Substitutions in a minibinder against a Bacillaceae IDEAL domain-containing protein

A tyrosine stood at the heart of the site on the target, an IDEAL domain-containing protein from Bacillaceae, offering a ring for packing and a hydroxyl for hydrogen bonding. Facing it was a 68-residue minibinder with an N-terminal loop and two helices. All structures and binding outcomes described here were computed, and none was measured.

Target sequence: MRDEIALKELYYQVLKTCFAYEIHMEPGMTFIDMWKALIVKMDDQTKAVLKARLQEDVQEKRGTTFEKMLVLLERQEKSLKESRKQIG

Starting binder: SLFDWEFTEKDYERLDKPMDKFMKAEERFLESLGDGEKLEKAKKEFAKAQQELEEAMEEVMREKMEAQ

Co-folded model of the target and the binder:
């Protein structure tokens, strides 16, 4: 219950932010793709607040999917100057 | 103040089911990468769940703008 609500809260925060920045959900656009699009448009201060929120959710929840999401988000943040990074 | 919208419990209840479907469809989509036939099915389900979530979000936001 708590872990699901914490993960959903994270998804809601990103979705609300996307809506505020007029980033439209395109078919096949994952949560991480939305985060990547936000990072391009967000100022550094907003990025820091959202990143801190993600780290708090990790401390409360150690789900496999959520951990994968955070790892991917951090990779995308570091490779923001590159369009895409795929291993597969 | 780009994030001035406050969502009530009622707003979250309206989004809860579409969000659950989106999150599950996303997970299946990500797990299906590298399998062509599985990928197409998961991609269609993901797009549908995404559309449903977006429509629910637009309704919530429309009502908030009219109330403010």
């Amino acid at each position: 219950m708590r872990d699901e609500i914490a993960l959903k809260e994270l998804y809601y925060q990103v979705l609300k932010t996307c809506f505020a920045y007029e980033i439209h959900m395109e078919p096949g656009m994952t949560f991480i793709d939305m985060w990547k699009a936000l990072i391009v448009k967000m100022d550094d201060q907003t990025k820091a607040v959202l990143k801190a929120r993600l780290q708090e959710d990790v401390q409360e929840k150690r789900g496999t999917t959520f951990e994968k999401m955070l790892v991917l988000l951090e990779r995308q943040e570091k490779s923001l100057k590159e369009s895409r990074k795929q291993i597969g | 103040s780009l994030f001035d919208w406050e969502f009530t419990e009622k707003d979250y209840e309206r989004l809860d089911k579409p969000m659950d479907k989106f999150m599950k469809a996303e997970e299946r989509f990500l797990e299906s990468l590298g399998d062509g036939e599985k990928l197409e099915k998961a991609k269609k389900e993901f797009a549908k769940a995404q559309q449903e979530l977006e429509e629910a979000m637009e309704e919530v936001m429309r009502e908030k703008m009219e109330a403010q």

Residues belong to the binder unless marked as the target's. Helix 1 covered that tyrosine, target Y11, while helix 2 lay against target L15, F19 and the target loop from M25 to T30. Each design was made from, and compared with, the parent sequence, meaning the best one so far.

Design 1. L2N/M19R/L53H gave much lower predicted affinity, with no reliable pose. Loop residue L2 had packed against target Y21, M19 in helix 1 against target K8, Y11 and Y12, and L53 in helix 2 against target L15. Polar replacements probably suited these hydrophobic contacts poorly.

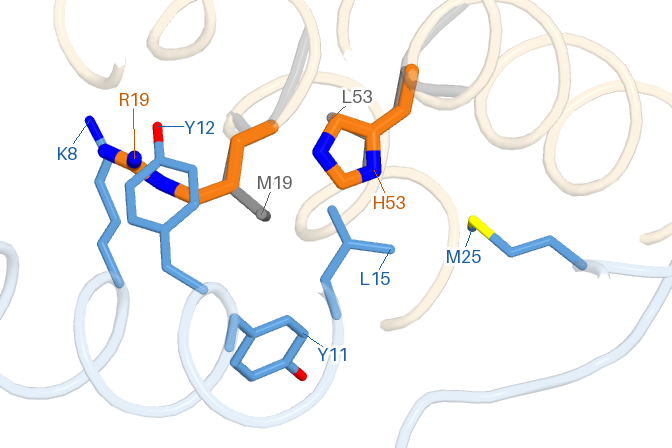
M19R/L53H overlaid on the parent pose, with old side chains gray, new ones orange, and target K8, Y11, Y12 and L15 blue. Each close-up shows one of several predicted models, with close polar atoms joined by dashes; a bond that most other predictions lack is treated as absent in the text.

Design 2. F3N/E26I/M61Y was predicted to be strongly deleterious, and no convincing complex emerged. E26 in helix 1 had hydrogen-bonded to target Y11 and the target F31 backbone, which an isoleucine side chain cannot do. Disturbing F3 against target T17 and T46, or M61 against target F19, may also have mattered.

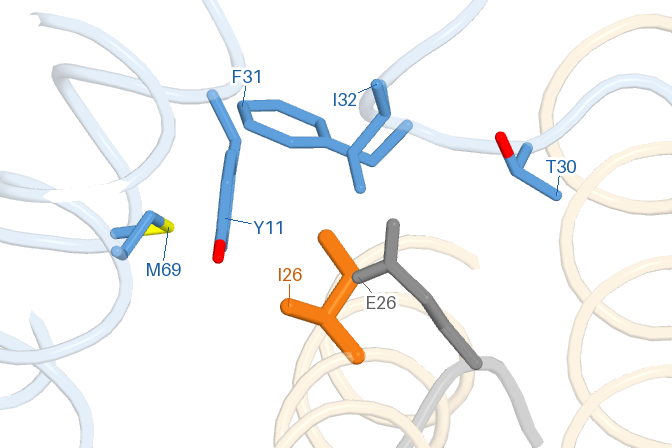
E26I beside target Y11, T30 and F31.

Design 3. With M23H, predicted binding was weaker. This helix 1 methionine had spanned target L7, K8 and Y11, whereas histidine reached only the tyrosine, against which E26 no longer packed. Despite new contacts elsewhere, a flexible nonpolar chain seemed the better fit.

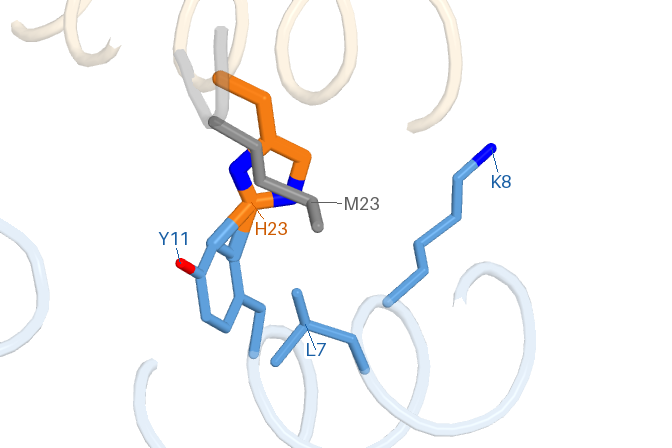
M23H with target L7, K8 and Y11.

Design 4. D16L/L53R/E54G was expected to be a much weaker binder and could not be placed reliably. D16 in helix 1 had formed a salt bridge with target K8, while L53 and E54 had rested on target L15 and M25. Arginine may have buried a charge, and glycine may have loosened helix 2.

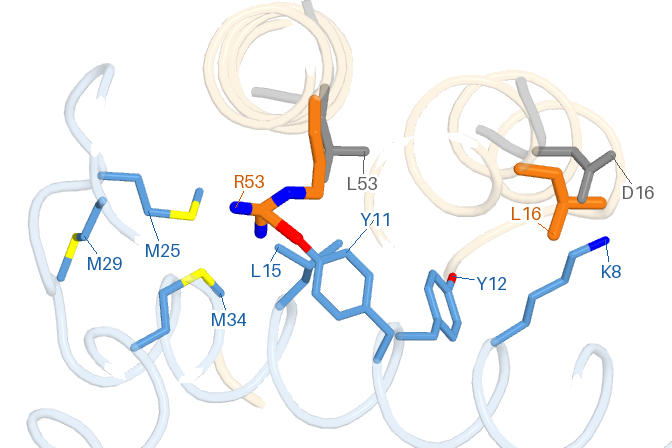
D16L/L53R among target K8, Y11, L15 and M25.

Design 5. Y12D/E54F/M57Y made the modelled interface deteriorate sharply, leaving the pose uncertain. Y12 in helix 1 had met target Y12, and in helix 2, E54 had met target M25 and M57 target L15, K16 and F19. Crowding by the new rings was possible, but no substitution was isolated.

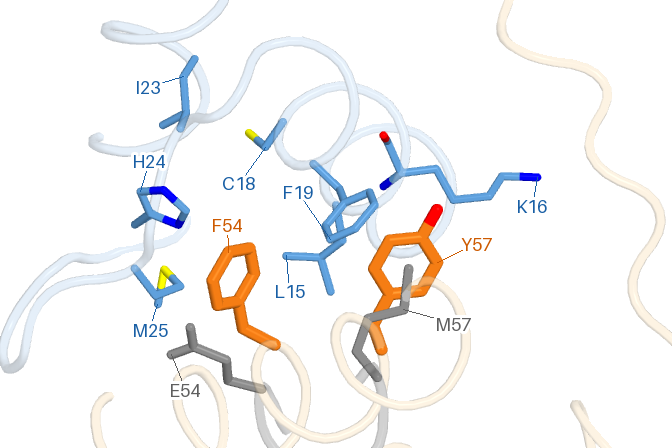
E54F/M57Y near target L15, K16, F19 and M25.

Design 6. Predicted affinity was far lower for D20V/F22A/E26I, which had no dependable pose. Helix 1 gave up the charge that paired D20 with target K8, the F22 ring against target Y11 and M34, and the hydrogen-bonding group of E26. Any of these losses could have contributed.

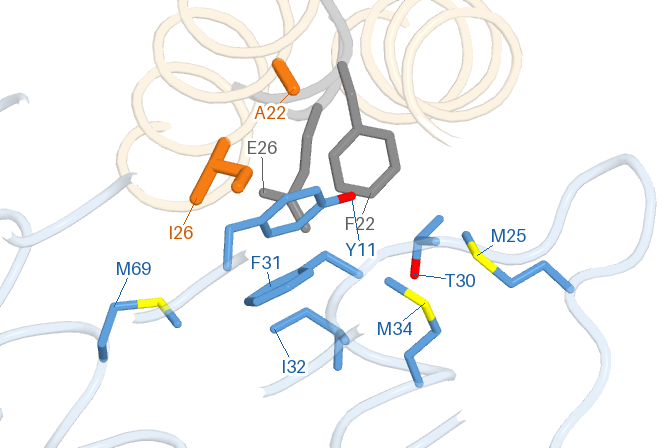
F22A/E26I around target Y11, T30, F31 and M34.

Design 7. Y12V/L15F/E27T, all in helix 1, led to much weaker predicted binding and no credible complex. Y12 and L15 had both leaned on target Y12, while E27 had lacked a steady partner. Altered packing or the low helix propensity of valine and threonine might have been responsible.

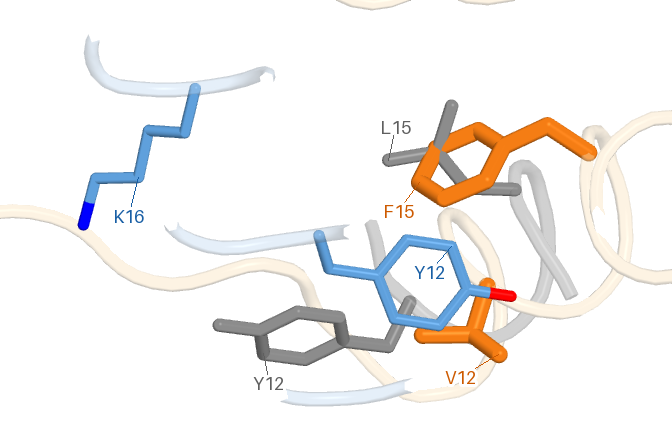
Y12V/L15F facing target Y12 and K16.

Design 8. For F3A/D16S/Q50M, predicted affinity was much lower and placement was unreliable. F3 had contacted target T17 and T46, and D16 target K8. Q50 in helix 2 had lain against target M25 and hydrogen-bonded to the target E26 backbone, a possibly important bond that methionine could not supply.

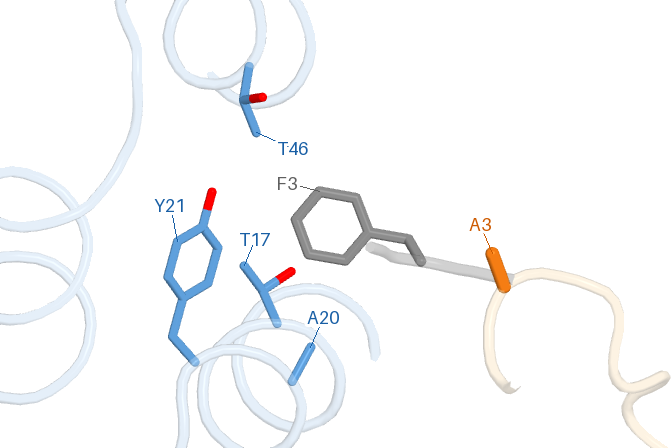
F3A overlaid on the parent pose, near target T17, A20, Y21 and T46.

Design 9. Y12E/M57W/M61N was predicted to be deleterious. W57 kept methionine's partners, but E12 traded packing against target Y12 for a place near the like-charged target E9. Target F19 lost contact with both position 61 in helix 2 and W5 in the loop. Repulsion and reduced packing were plausible causes.

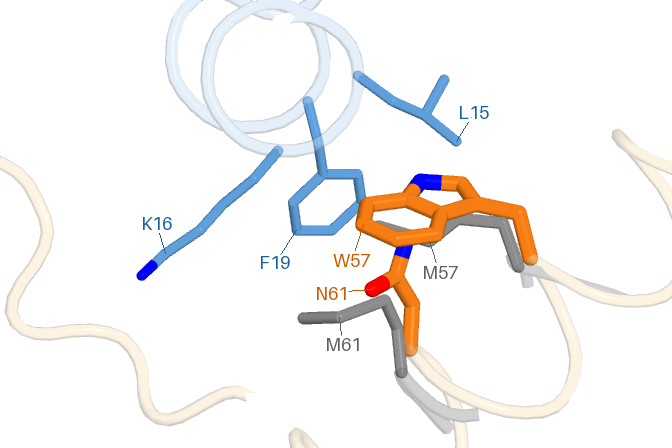
M57W/M61N against target L15, K16 and F19.

Design 10. K38E/Q51R/E54S, all in helix 2, left predicted affinity about the same. Positions 38 and 51 had no steady partner before or after. S54 only grazed target F19 and M25, suggesting that glutamate's packing against the latter was dispensable here. The parent sequence was kept.

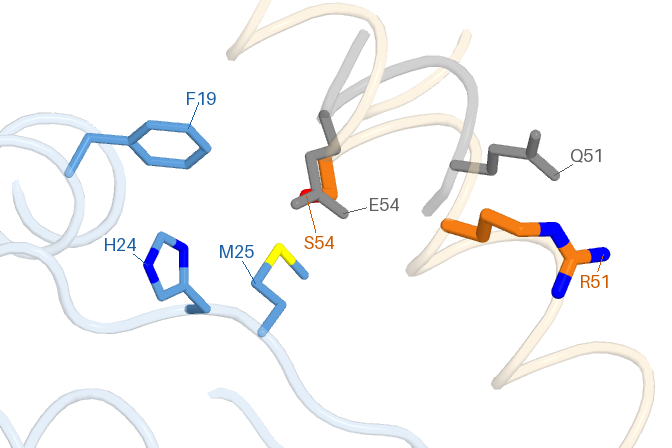
Q51R/E54S near target F19, H24 and M25.

Design 11. Y12R was predicted to be neutral and was not carried forward. Packing against target Y12 gave way to a salt bridge with target E9, and the binder's loop gained contacts with target K16 as M57 lost its own. Gains and losses apparently balanced.

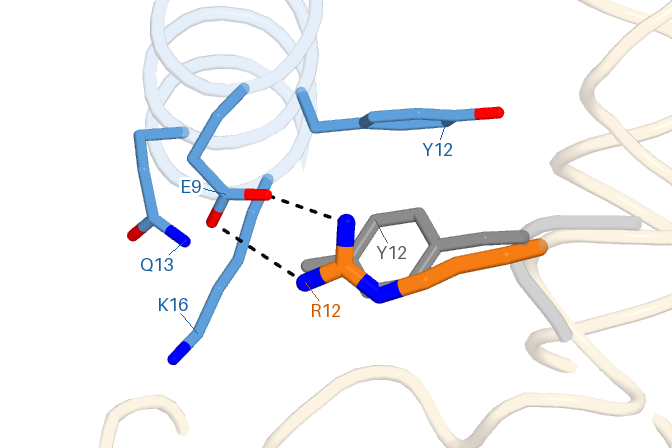
Y12R with target E9, Y12, Q13 and K16.

Design 12. With F29Y, predicted binding was essentially unchanged, so the parent sequence stayed. Either ring at this helix 1 position rested on target T30, and the added hydroxyl found no hydrogen-bond partner on the target.

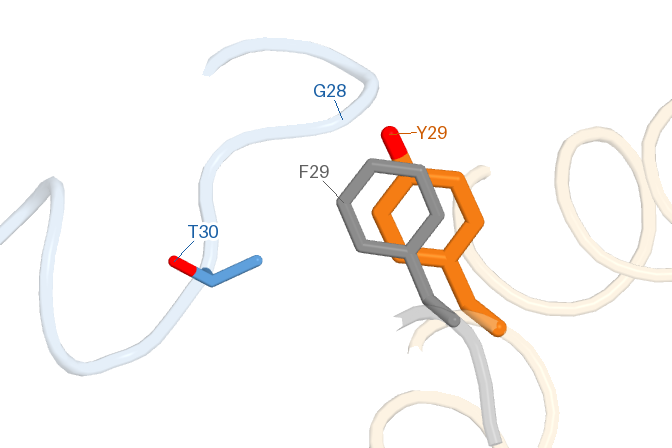
F29Y beside target G28 and T30.

Design 13. D16S improved the modelled interface and became the parent sequence. The salt bridge to target K8 turned into a hydrogen bond. Because D20 already paired with that lysine, a small neutral partner may have served it with less crowding of negative charge.

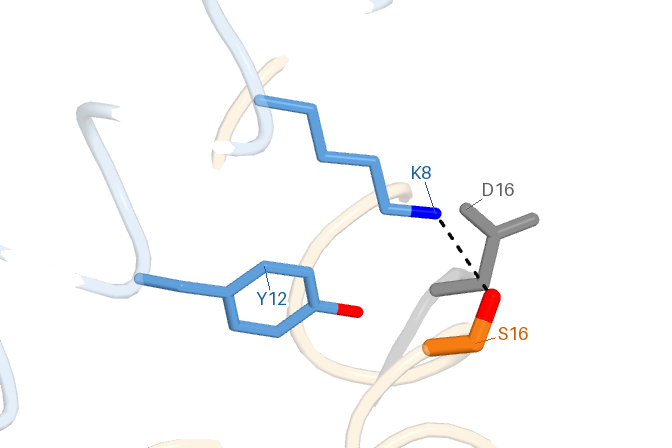
D16S with target K8 and Y12.

Design 14. F3P lowered predicted affinity. In the new parent sequence, F3 only brushed target Q13, K16 and T17, and proline instead settled against target A20. Proline restricts the backbone and lacks an amide hydrogen, either of which may have hindered the loop.

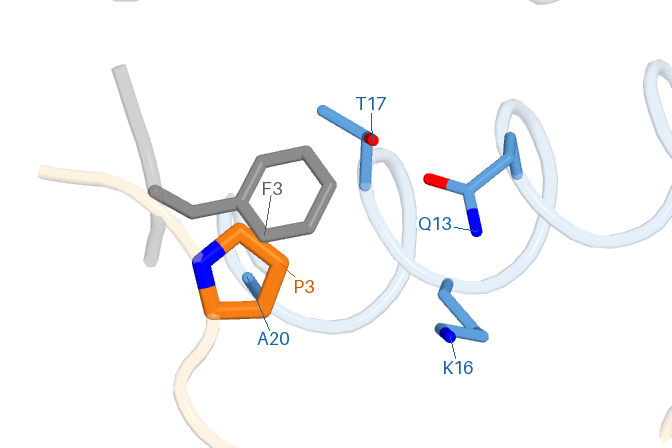
F3P near target Q13, K16, T17 and A20.

Design 15. S16D/F29L/E54S was expected to be a far weaker binder. The salt bridge to target K8 returned, L29 scarcely reached target T30, and S54 packed against target M25, which glutamate had only skimmed in this parent. Undoing D16S probably cost something, and losing the ring may have added to it.

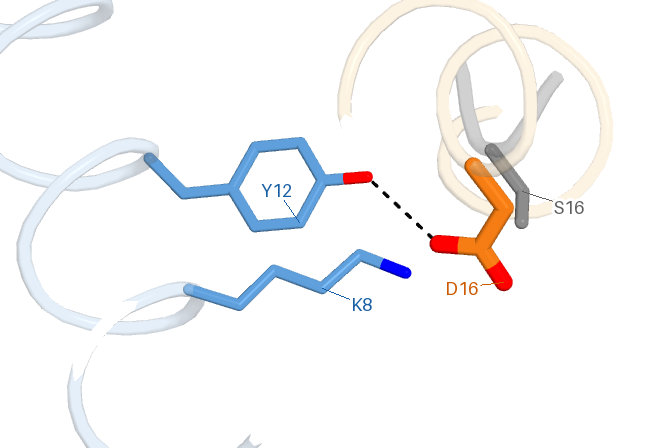
S16D beside target K8 and Y12.

Design 16. F29Y, now alongside S16, weakened predicted binding. The ring still lay on target T30, so the contacts offered no explanation. A substitution predicted to be neutral in one background need not be so in another.

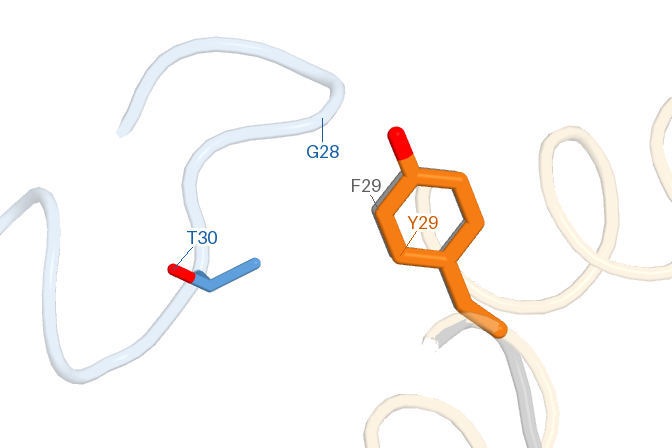
F29Y near target G28 and T30, with the parent overlaid on the new pose.

Design 17. Under L2F/F22L/M61L, the modelled interface deteriorated greatly and no trustworthy pose remained. L2 had hardly reached target T46, whereas F22 had nestled among target Y11, M25 and M34, and M61 against target F19. Leucine, although hydrophobic, may have fitted those surfaces poorly.

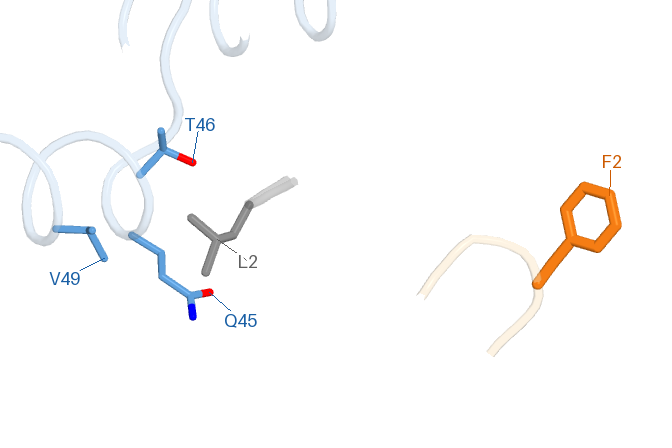
L2F overlaid on the parent pose, near target Q45, T46 and V49.

Design 18. S1M was predicted to be deleterious. Neither residue at the binder's N-terminus touched the target steadily, so the contacts left this result unexplained.

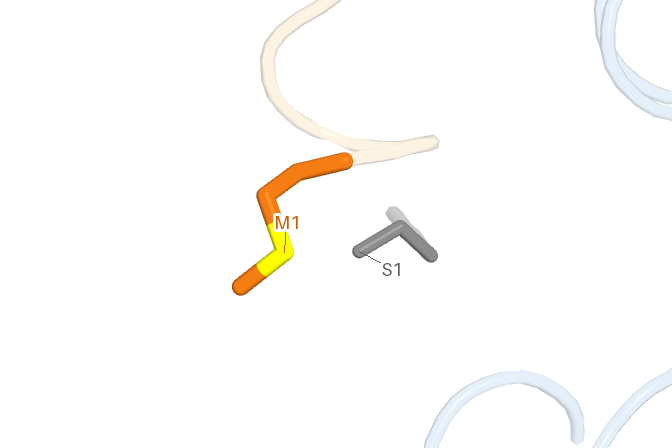
S1M, with the parent overlaid on the new pose and no target residue close enough to draw.

Design 19. F3A/A25E/K43L gave higher predicted affinity and was carried forward. Where F3 had made only glancing contact, A3 packed against target T17 and hydrogen-bonded through its backbone to target Q13, although W5 lost target A20. E25 in helix 1 remained without a steady partner, and L43 in helix 2 newly brushed target P27 and G28. The loop may have seated more closely, but the credit belonged to the set.

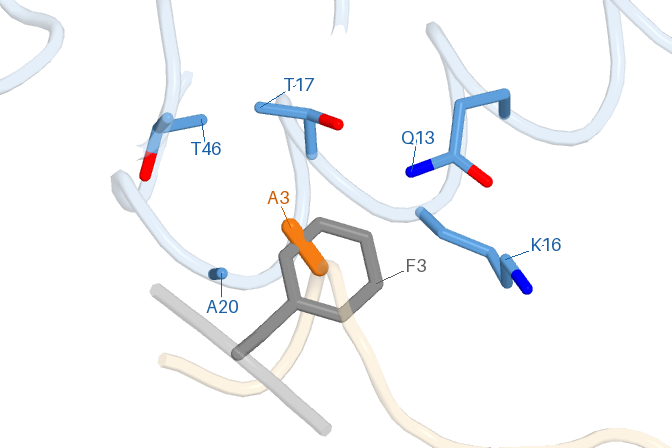
F3A among target Q13, K16, T17 and A20.

Design 19 was the best overall. It carried F3A/D16S/A25E/K43L, and its predicted binding was far stronger than that of the starting binder.

Final binder: SLADWEFTEKDYERLSKPMDKFMKEEERFLESLGDGEKLEKALKEFAKAQQELEEAMEEVMREKMEAQ

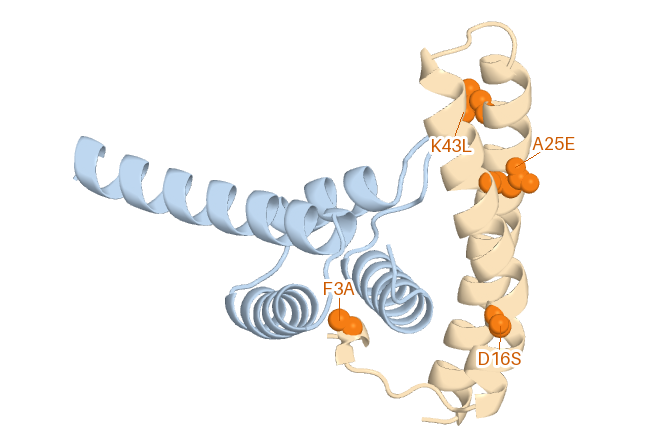
The final complex, with the target pale blue, the binder pale orange and side chains differing from the start as orange spheres.

Against this target, the predictions favored a hydrophobic core held by well-placed polar groups. M19, F22 and a flexible M23 surrounded target Y11. L53, M57 and M61 covered target L15 and F19, while the rings of F29 and F46 lay along the target loop near T30. The carboxylate of E26 bonded to target Y11 and the target F31 backbone, and the amide of Q50 to the backbone of target E26, G28 and M29. Most of these roles were inferred from contacts and grouped substitutions.

At the edges, the predictions favored a small hydrogen-bonding residue at 16 beside an acidic D20 for target K8, accepted tyrosine or arginine at 12, and preferred alanine at 3 when it came with E25 and L43. They argued against histidine at 23, proline at 3, methionine at 1 and, alongside S16, tyrosine at 29. Above all, they disfavored combinations that put charge into the core or removed the hydrogen-bonding groups of E26 or Q50.